An antibody interface on MazF5

A tryptophan on a β-strand, with arginines and proline-rich loops around it, is the most distinctive residue of this site on MazF5, a probable endoribonuclease from Mycobacterium tuberculosis. The binder is an antibody Fv. Every structure and effect described here comes from prediction, not measurement.

The target sequence: MTALPARGEVWWCEMAEIGRRPVVVLSRDAAIPRLRRALVAPCTTTIRGLASEVVLEPGSDPIPRRSAVNLDSVESVSVAVLVNRLGRLADIRMRAICTALEVAVDCSR

The starting Fv: VH: EVQLVESGAEVKKPGSSVKVSCKASGDTFDDYDISWVRQAPGQGLEWMGGIFNTYSPPNYAQKFQGRVTITADESTSTAYMELSSLRSEDTAVYYCARHGEFEDWETSLFFSLAVWGQGTTVTVSS VL: QSALTQPASVSGSLGQSVTISCTGSSSDSDRIAFVSWYQQHPGKAPNLMIYDSNRASGVSNRFSGSKSGNTASLTISGLQAEDEADYYCSSYLGGNRLVFGGGTKLTVL

Numbering runs sequentially along each chain and follows no antibody scheme. Binder residues are marked heavy or light, and unmarked residues, such as that tryptophan, W12, belong to the target. Each mutant is made from and compared with the parent, the best design so far.

The mutant carrying heavy F102W and heavy F110G is predicted to associate far less readily than the parent. Both phenylalanines in CDR-H3 originally lie against R65, with heavy F102 also meeting T45 and heavy F110 meeting P64. The mutant cannot be placed reliably on the target. Crowding by the larger ring and loss of packing at the glycine are both plausible causes.

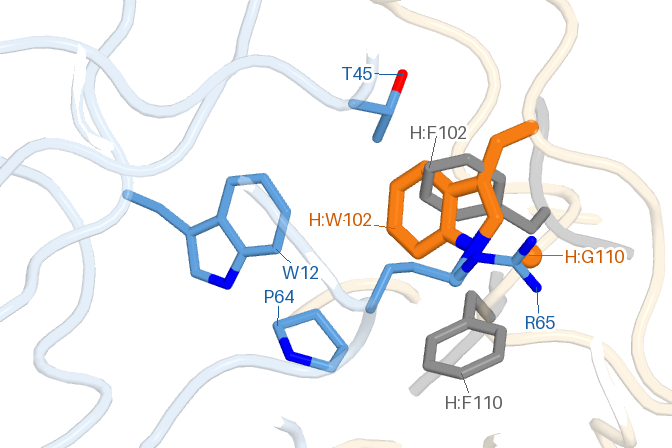
Heavy F102W and F110G near W12, T45, P64 and R65, with old side chains gray, new ones orange and target residues blue. Here and below, any dashes link polar atoms that lie close in one sampled model; the description keeps to bonds found in a majority of the models.

With heavy F111I and light G94F, the modelled grip neither tightens nor loosens appreciably. In CDR-H3, isoleucine gives up the ring's packing on W12 and L86 and only grazes P64. In CDR-L3, the new phenylalanine covers R85, L86 and G87, where glycine hardly reaches L86. A loss and a gain may cancel, and neither mutation is kept.

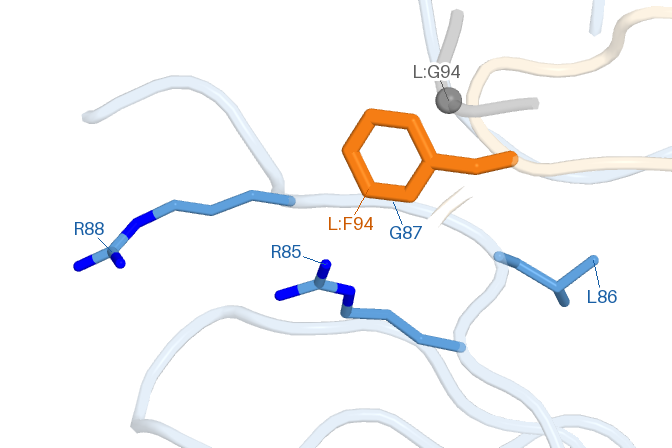
Light G94F beside target R85, L86, G87 and R88.

Together, heavy P57F and heavy W105M sharply reduce predicted binding. Heavy P57 in CDR-H2 merely brushes P58, whereas heavy W105 in CDR-H3 nests among W12, R21, P22, T45, I63, P64 and R65. No dependable complex emerges. A flexible methionine probably cannot replace so broad a ring, although losing the proline may also matter.

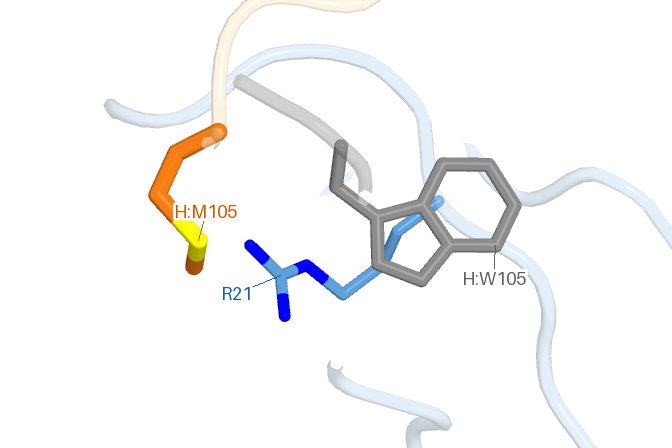
Heavy W105M near target R21, with the old binder laid onto the new pose.

The heavy F111L mutant looks, in prediction, like a better binder than the parent. Leucine keeps the packing on P64 while releasing W12 and L86, and the backbone of light I32 gains a hydrogen bond to N84. A smaller side chain that still reaches P64, as isoleucine scarcely does, may let the light chain settle. This mutant becomes the parent.

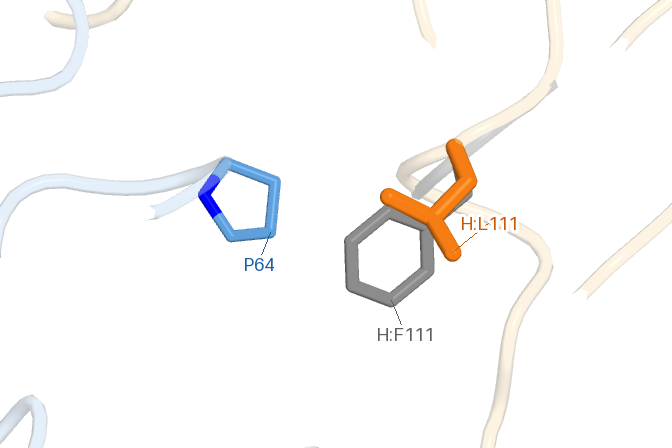
Heavy F111L at target P64, with the old binder superimposed on the new pose.

With heavy W105F and light A33V, computed binding deteriorates greatly. The parent's heavy W105 fills its pocket and hydrogen bonds to the C43 backbone, while light A33 in CDR-L1 rests on N84. The mutant has no trustworthy pose. Phenylalanine is smaller and lacks the indole NH, a likely explanation, though the valine is not tested separately.

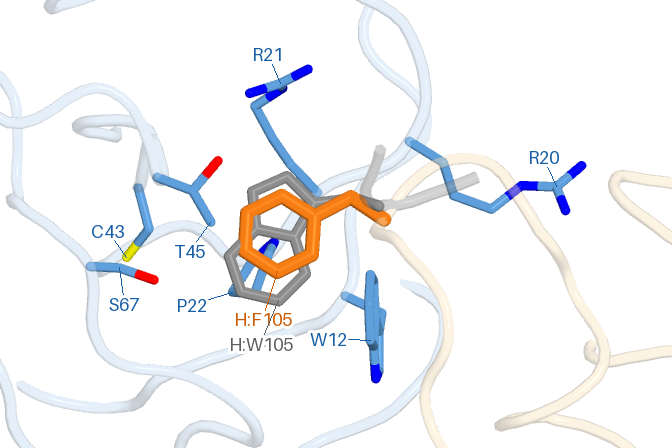
Heavy W105F among target W12, R21, P22, C43, T45 and S67.

Carrying light S29E, the binder is expected to track the parent closely. This CDR-L1 serine hardly contacts R85, and glutamate extends to form a salt bridge with it. The attraction may only just repay the cost of removing water from the charges. The parent stays.

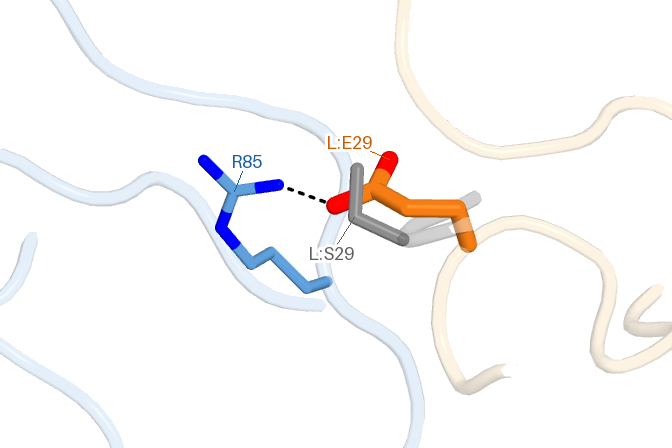
Light S29E beside target R85.

The mutant with light G94A and light G95E is predicted to associate more readily than the parent. Alanine adds a methyl group against L86. Glutamate retains the glycine's main-chain hydrogen bond with L86 and adds a salt bridge to R85. Replacing glycines may also stiffen CDR-L3, which could help explain why this bridge accompanies a gain when the one from light E29 does not. Both mutations are carried forward.

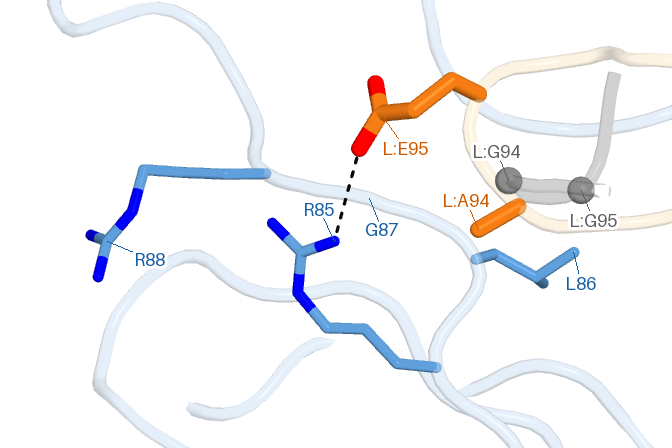
Light G94A and G95E along target R85 to R88, with the old binder laid onto the new pose.

With heavy F52I and light A33F, the predicted grip stays about the same. Light F33 reaches beyond N84 to W12, R20 and V83. In CDR-H2, heavy I52 meets P64 where the phenylalanine meets P58, and heavy S56 loses its hydrogen bond to E57. The changes may offset each other, and the parent is retained.

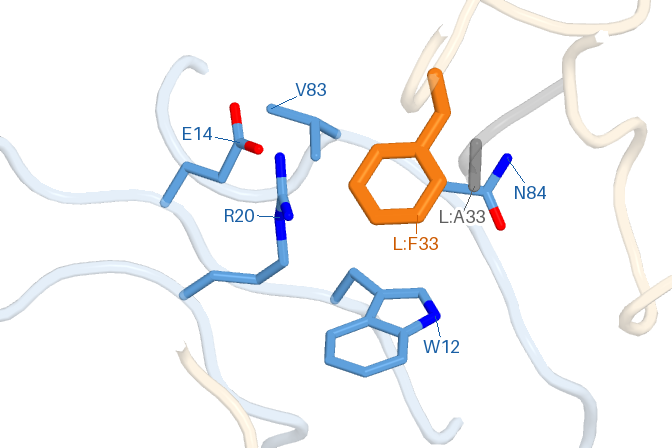
Light A33F among target W12, E14, R20, V83 and N84.

In this binder, light A94F and light N96G greatly reduce modelled binding. The alanine's packing on L86 dwindles to a glancing contact despite the larger side chain. Glycine forfeits the asparagine's hydrogen bond to the D61 backbone and its contact with P62. CDR-L3 may be both crowded and less well anchored, but the two effects cannot be separated.

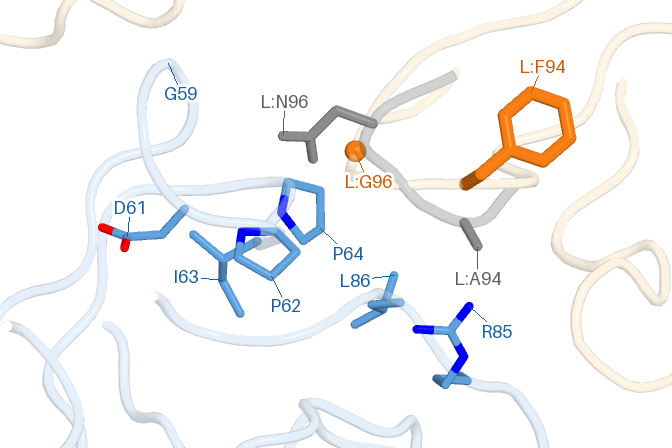
Light A94F and N96G near target D61, P62, I63, R85 and L86.

The mutant combining heavy A114D and light A33F looks like a better binder than the parent in the computed complex. The new ring again spreads over W12, R20, V83 and N84, a mix of aromatic, cationic and aliphatic surfaces well suited to phenylalanine. The backbone of light R31 also gains a hydrogen bond to N84. Heavy position 114, in CDR-H3, makes no steady target contact before or after. Both mutations enter the parent.

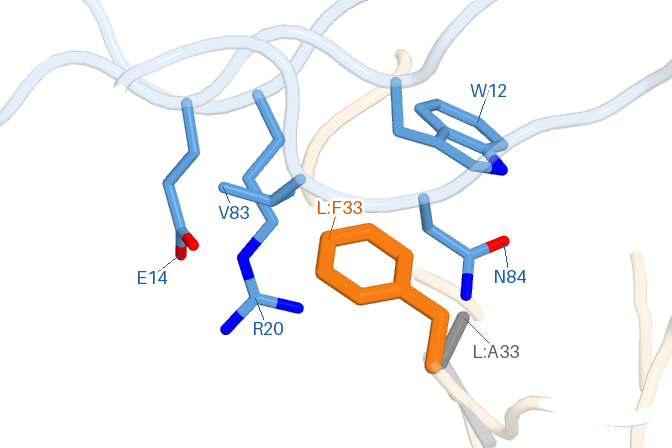
Light A33F with target W12, E14, R20, V83 and N84.

With heavy N53P and heavy P57T, predicted binding deteriorates. The first mutation removes packing on R66, and the second leaves only a faint touch on G59 and P58. The pose shifts, taking heavy F52 off P58 and heavy S56 off E57 and P58. Moving a proline within CDR-H2 plausibly reshapes the loop.

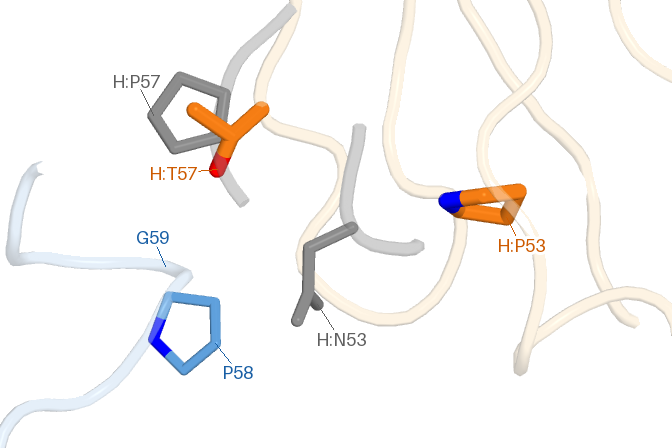
Heavy N53P and P57T near target P58 and G59, with the old binder superimposed on the new pose.

With light F33A alone, the binder is expected to underperform the parent. Alanine keeps N84 but cannot reach W12, R20 or V83, and the hydrogen bond from light R31 disappears. Because heavy D114 remains, this reversion isolates the ring as a contributor.

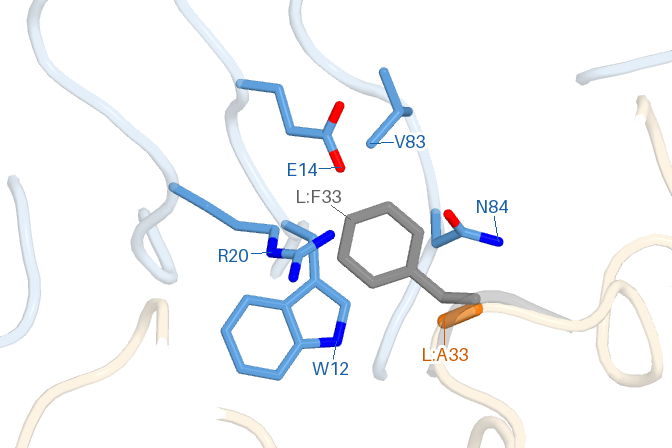
Light F33A among target W12, E14, R20, V83 and N84.

The mutant bearing heavy E106D and light N96M is predicted to associate about as readily as the parent. In CDR-H3, the shorter acid exchanges packing on G19 and R20 for a hydrogen bond to the R20 backbone. Methionine trades hydrogen bonds to the P58, D61 and I63 backbone for nonpolar contact with W12, P64 and L86. The pose shifts to an apparently equivalent arrangement, which is not adopted.

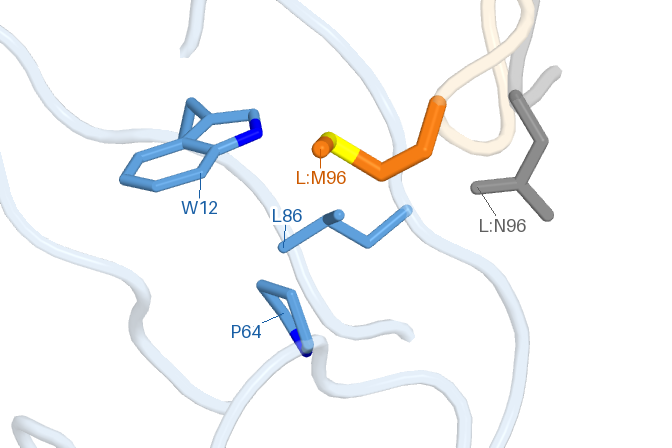
Light N96M near target W12, P64 and L86, with the old binder laid onto the new pose.

With light F33A and light E95G, the modelled grip loosens greatly. The ring's contacts vanish again, and so does the salt bridge to R85, although the main-chain bond with L86 survives. The drop exceeds that for light F33A alone, suggesting that the glutamate contributes through its charge, its restraint of the loop, or both.

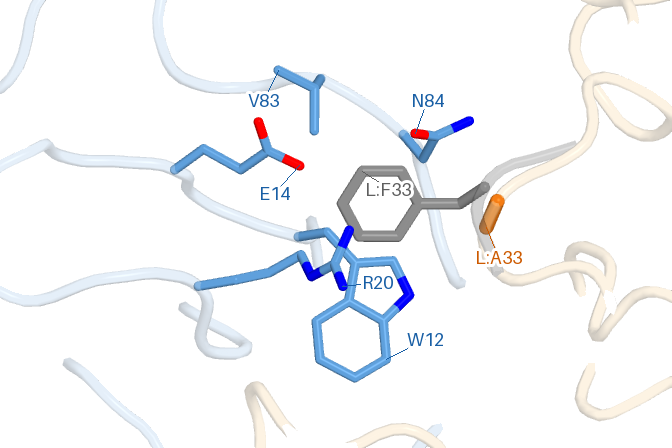
Light F33A beside target W12, E14, R20, V83 and N84.

Together, heavy F102W and light R31D strongly reduce computed binding. Tryptophan still lies on T45 and R65, and the CDR-L1 aspartate keeps the backbone hydrogen bond to N84, so the local contacts do not explain the result. Elsewhere, light D52 loses its salt bridge to R20 and light A94 leaves L86, hinting at a wider disturbance.

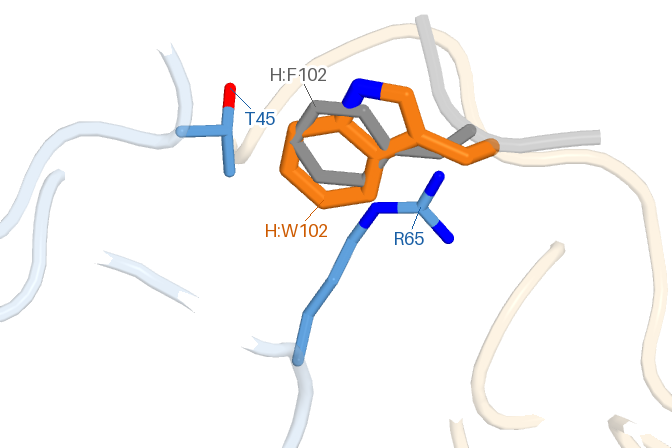
Heavy F102W against target T45 and R65.

The heavy N59S mutant looks, in prediction, neither better nor worse than the parent. The CDR-H2 asparagine has no persistent target contact, whereas serine hydrogen bonds to the P58 backbone. That bond may simply replace one to water, and the mutation is not kept.

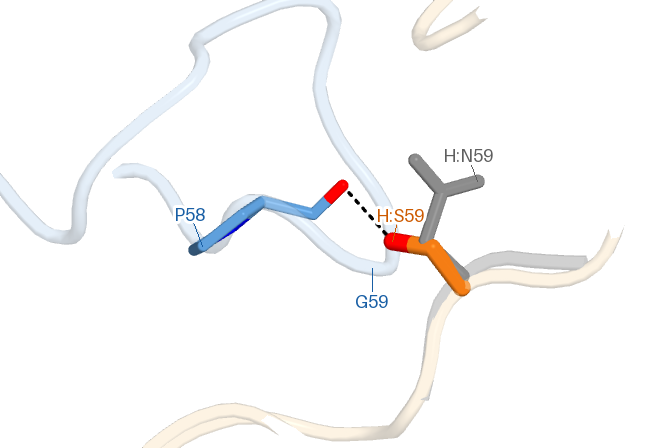
Heavy N59S beside target P58 and G59.

With light F33P and light A94F, predicted binding deteriorates severely. Proline retains only V83 from the ring's patch, and light F94 leaves L86 to skim T2 and N84. The pose shifts, and heavy F52 and heavy S56 lose their hold on P58. Lost aromatic packing, a constrained CDR-L1 and added bulk in CDR-L3 could each contribute.

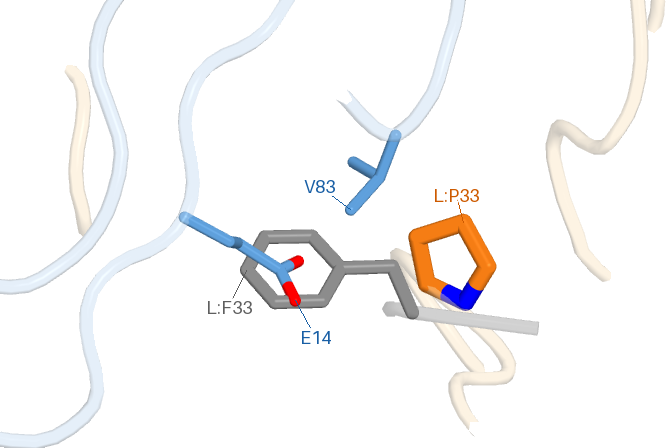
Light F33P near target E14 and V83, with the old binder superimposed on the new pose.

Carrying light I32L and light F33A, the binder is expected to underperform the parent. Leucine preserves the isoleucine's hydrogen bond to N84, which is made by the backbone, while alanine again contacts only N84. The decline resembles that of light F33A alone, so the leucine appears to offer little compensation.

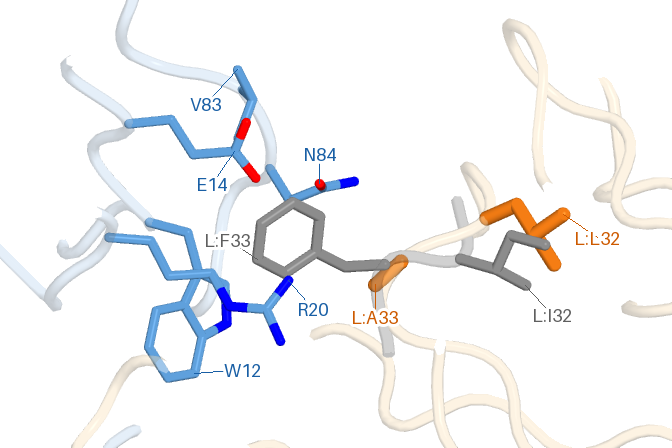
Light I32L and F33A with target W12, E14, R20, V83 and N84.

The best design overall carries heavy F111L and A114D with light A33F, G94A and G95E. It is predicted to bind far better than the starting Fv, and its interface is modelled with confidence.

Its sequence: VH: EVQLVESGAEVKKPGSSVKVSCKASGDTFDDYDISWVRQAPGQGLEWMGGIFNTYSPPNYAQKFQGRVTITADESTSTAYMELSSLRSEDTAVYYCARHGEFEDWETSLFLSLDVWGQGTTVTVSS VL: QSALTQPASVSGSLGQSVTISCTGSSSDSDRIFFVSWYQQHPGKAPNLMIYDSNRASGVSNRFSGSKSGNTASLTISGLQAEDEADYYCSSYLAENRLVFGGGTKLTVL

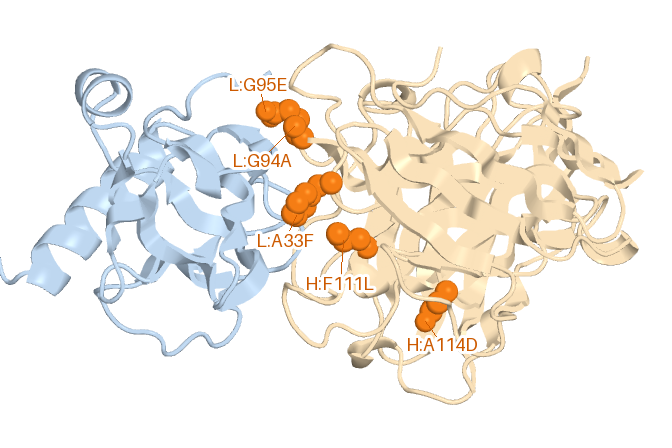
The whole final complex, with the target pale blue, the binder pale orange and side chains that differ from the start as orange spheres.

On the heavy chain, the predictions favor a tryptophan at position 105, filling the pocket lined by W12, R21, P22 and T45 and bonding to the C43 backbone. Around it, heavy L111 suits P64 better than the original phenylalanine appears to, heavy F110 shares that proline, and heavy F102 and heavy D33 meet R65 with a ring and a negative charge. On the light chain, they favor phenylalanine at 33 for the patch of W12, R20, V83 and N84, a small side chain at 94 against L86, and glutamate at 95 facing R85. The backbone of light R31 and I32 holds N84, and light D52 pairs with R20.

The predictions argue most directly against removing the light F33 ring or returning light E95 to glycine. Shrinking heavy W105, enlarging heavy F102, moving the CDR-H2 proline and replacing light A94 with phenylalanine also look unfavorable, although each is seen only alongside another mutation, and light F94 is tolerated in an earlier background. An added salt bridge or hydrogen bond, as at light 29 or heavy 59, is not in itself enough to improve predicted binding.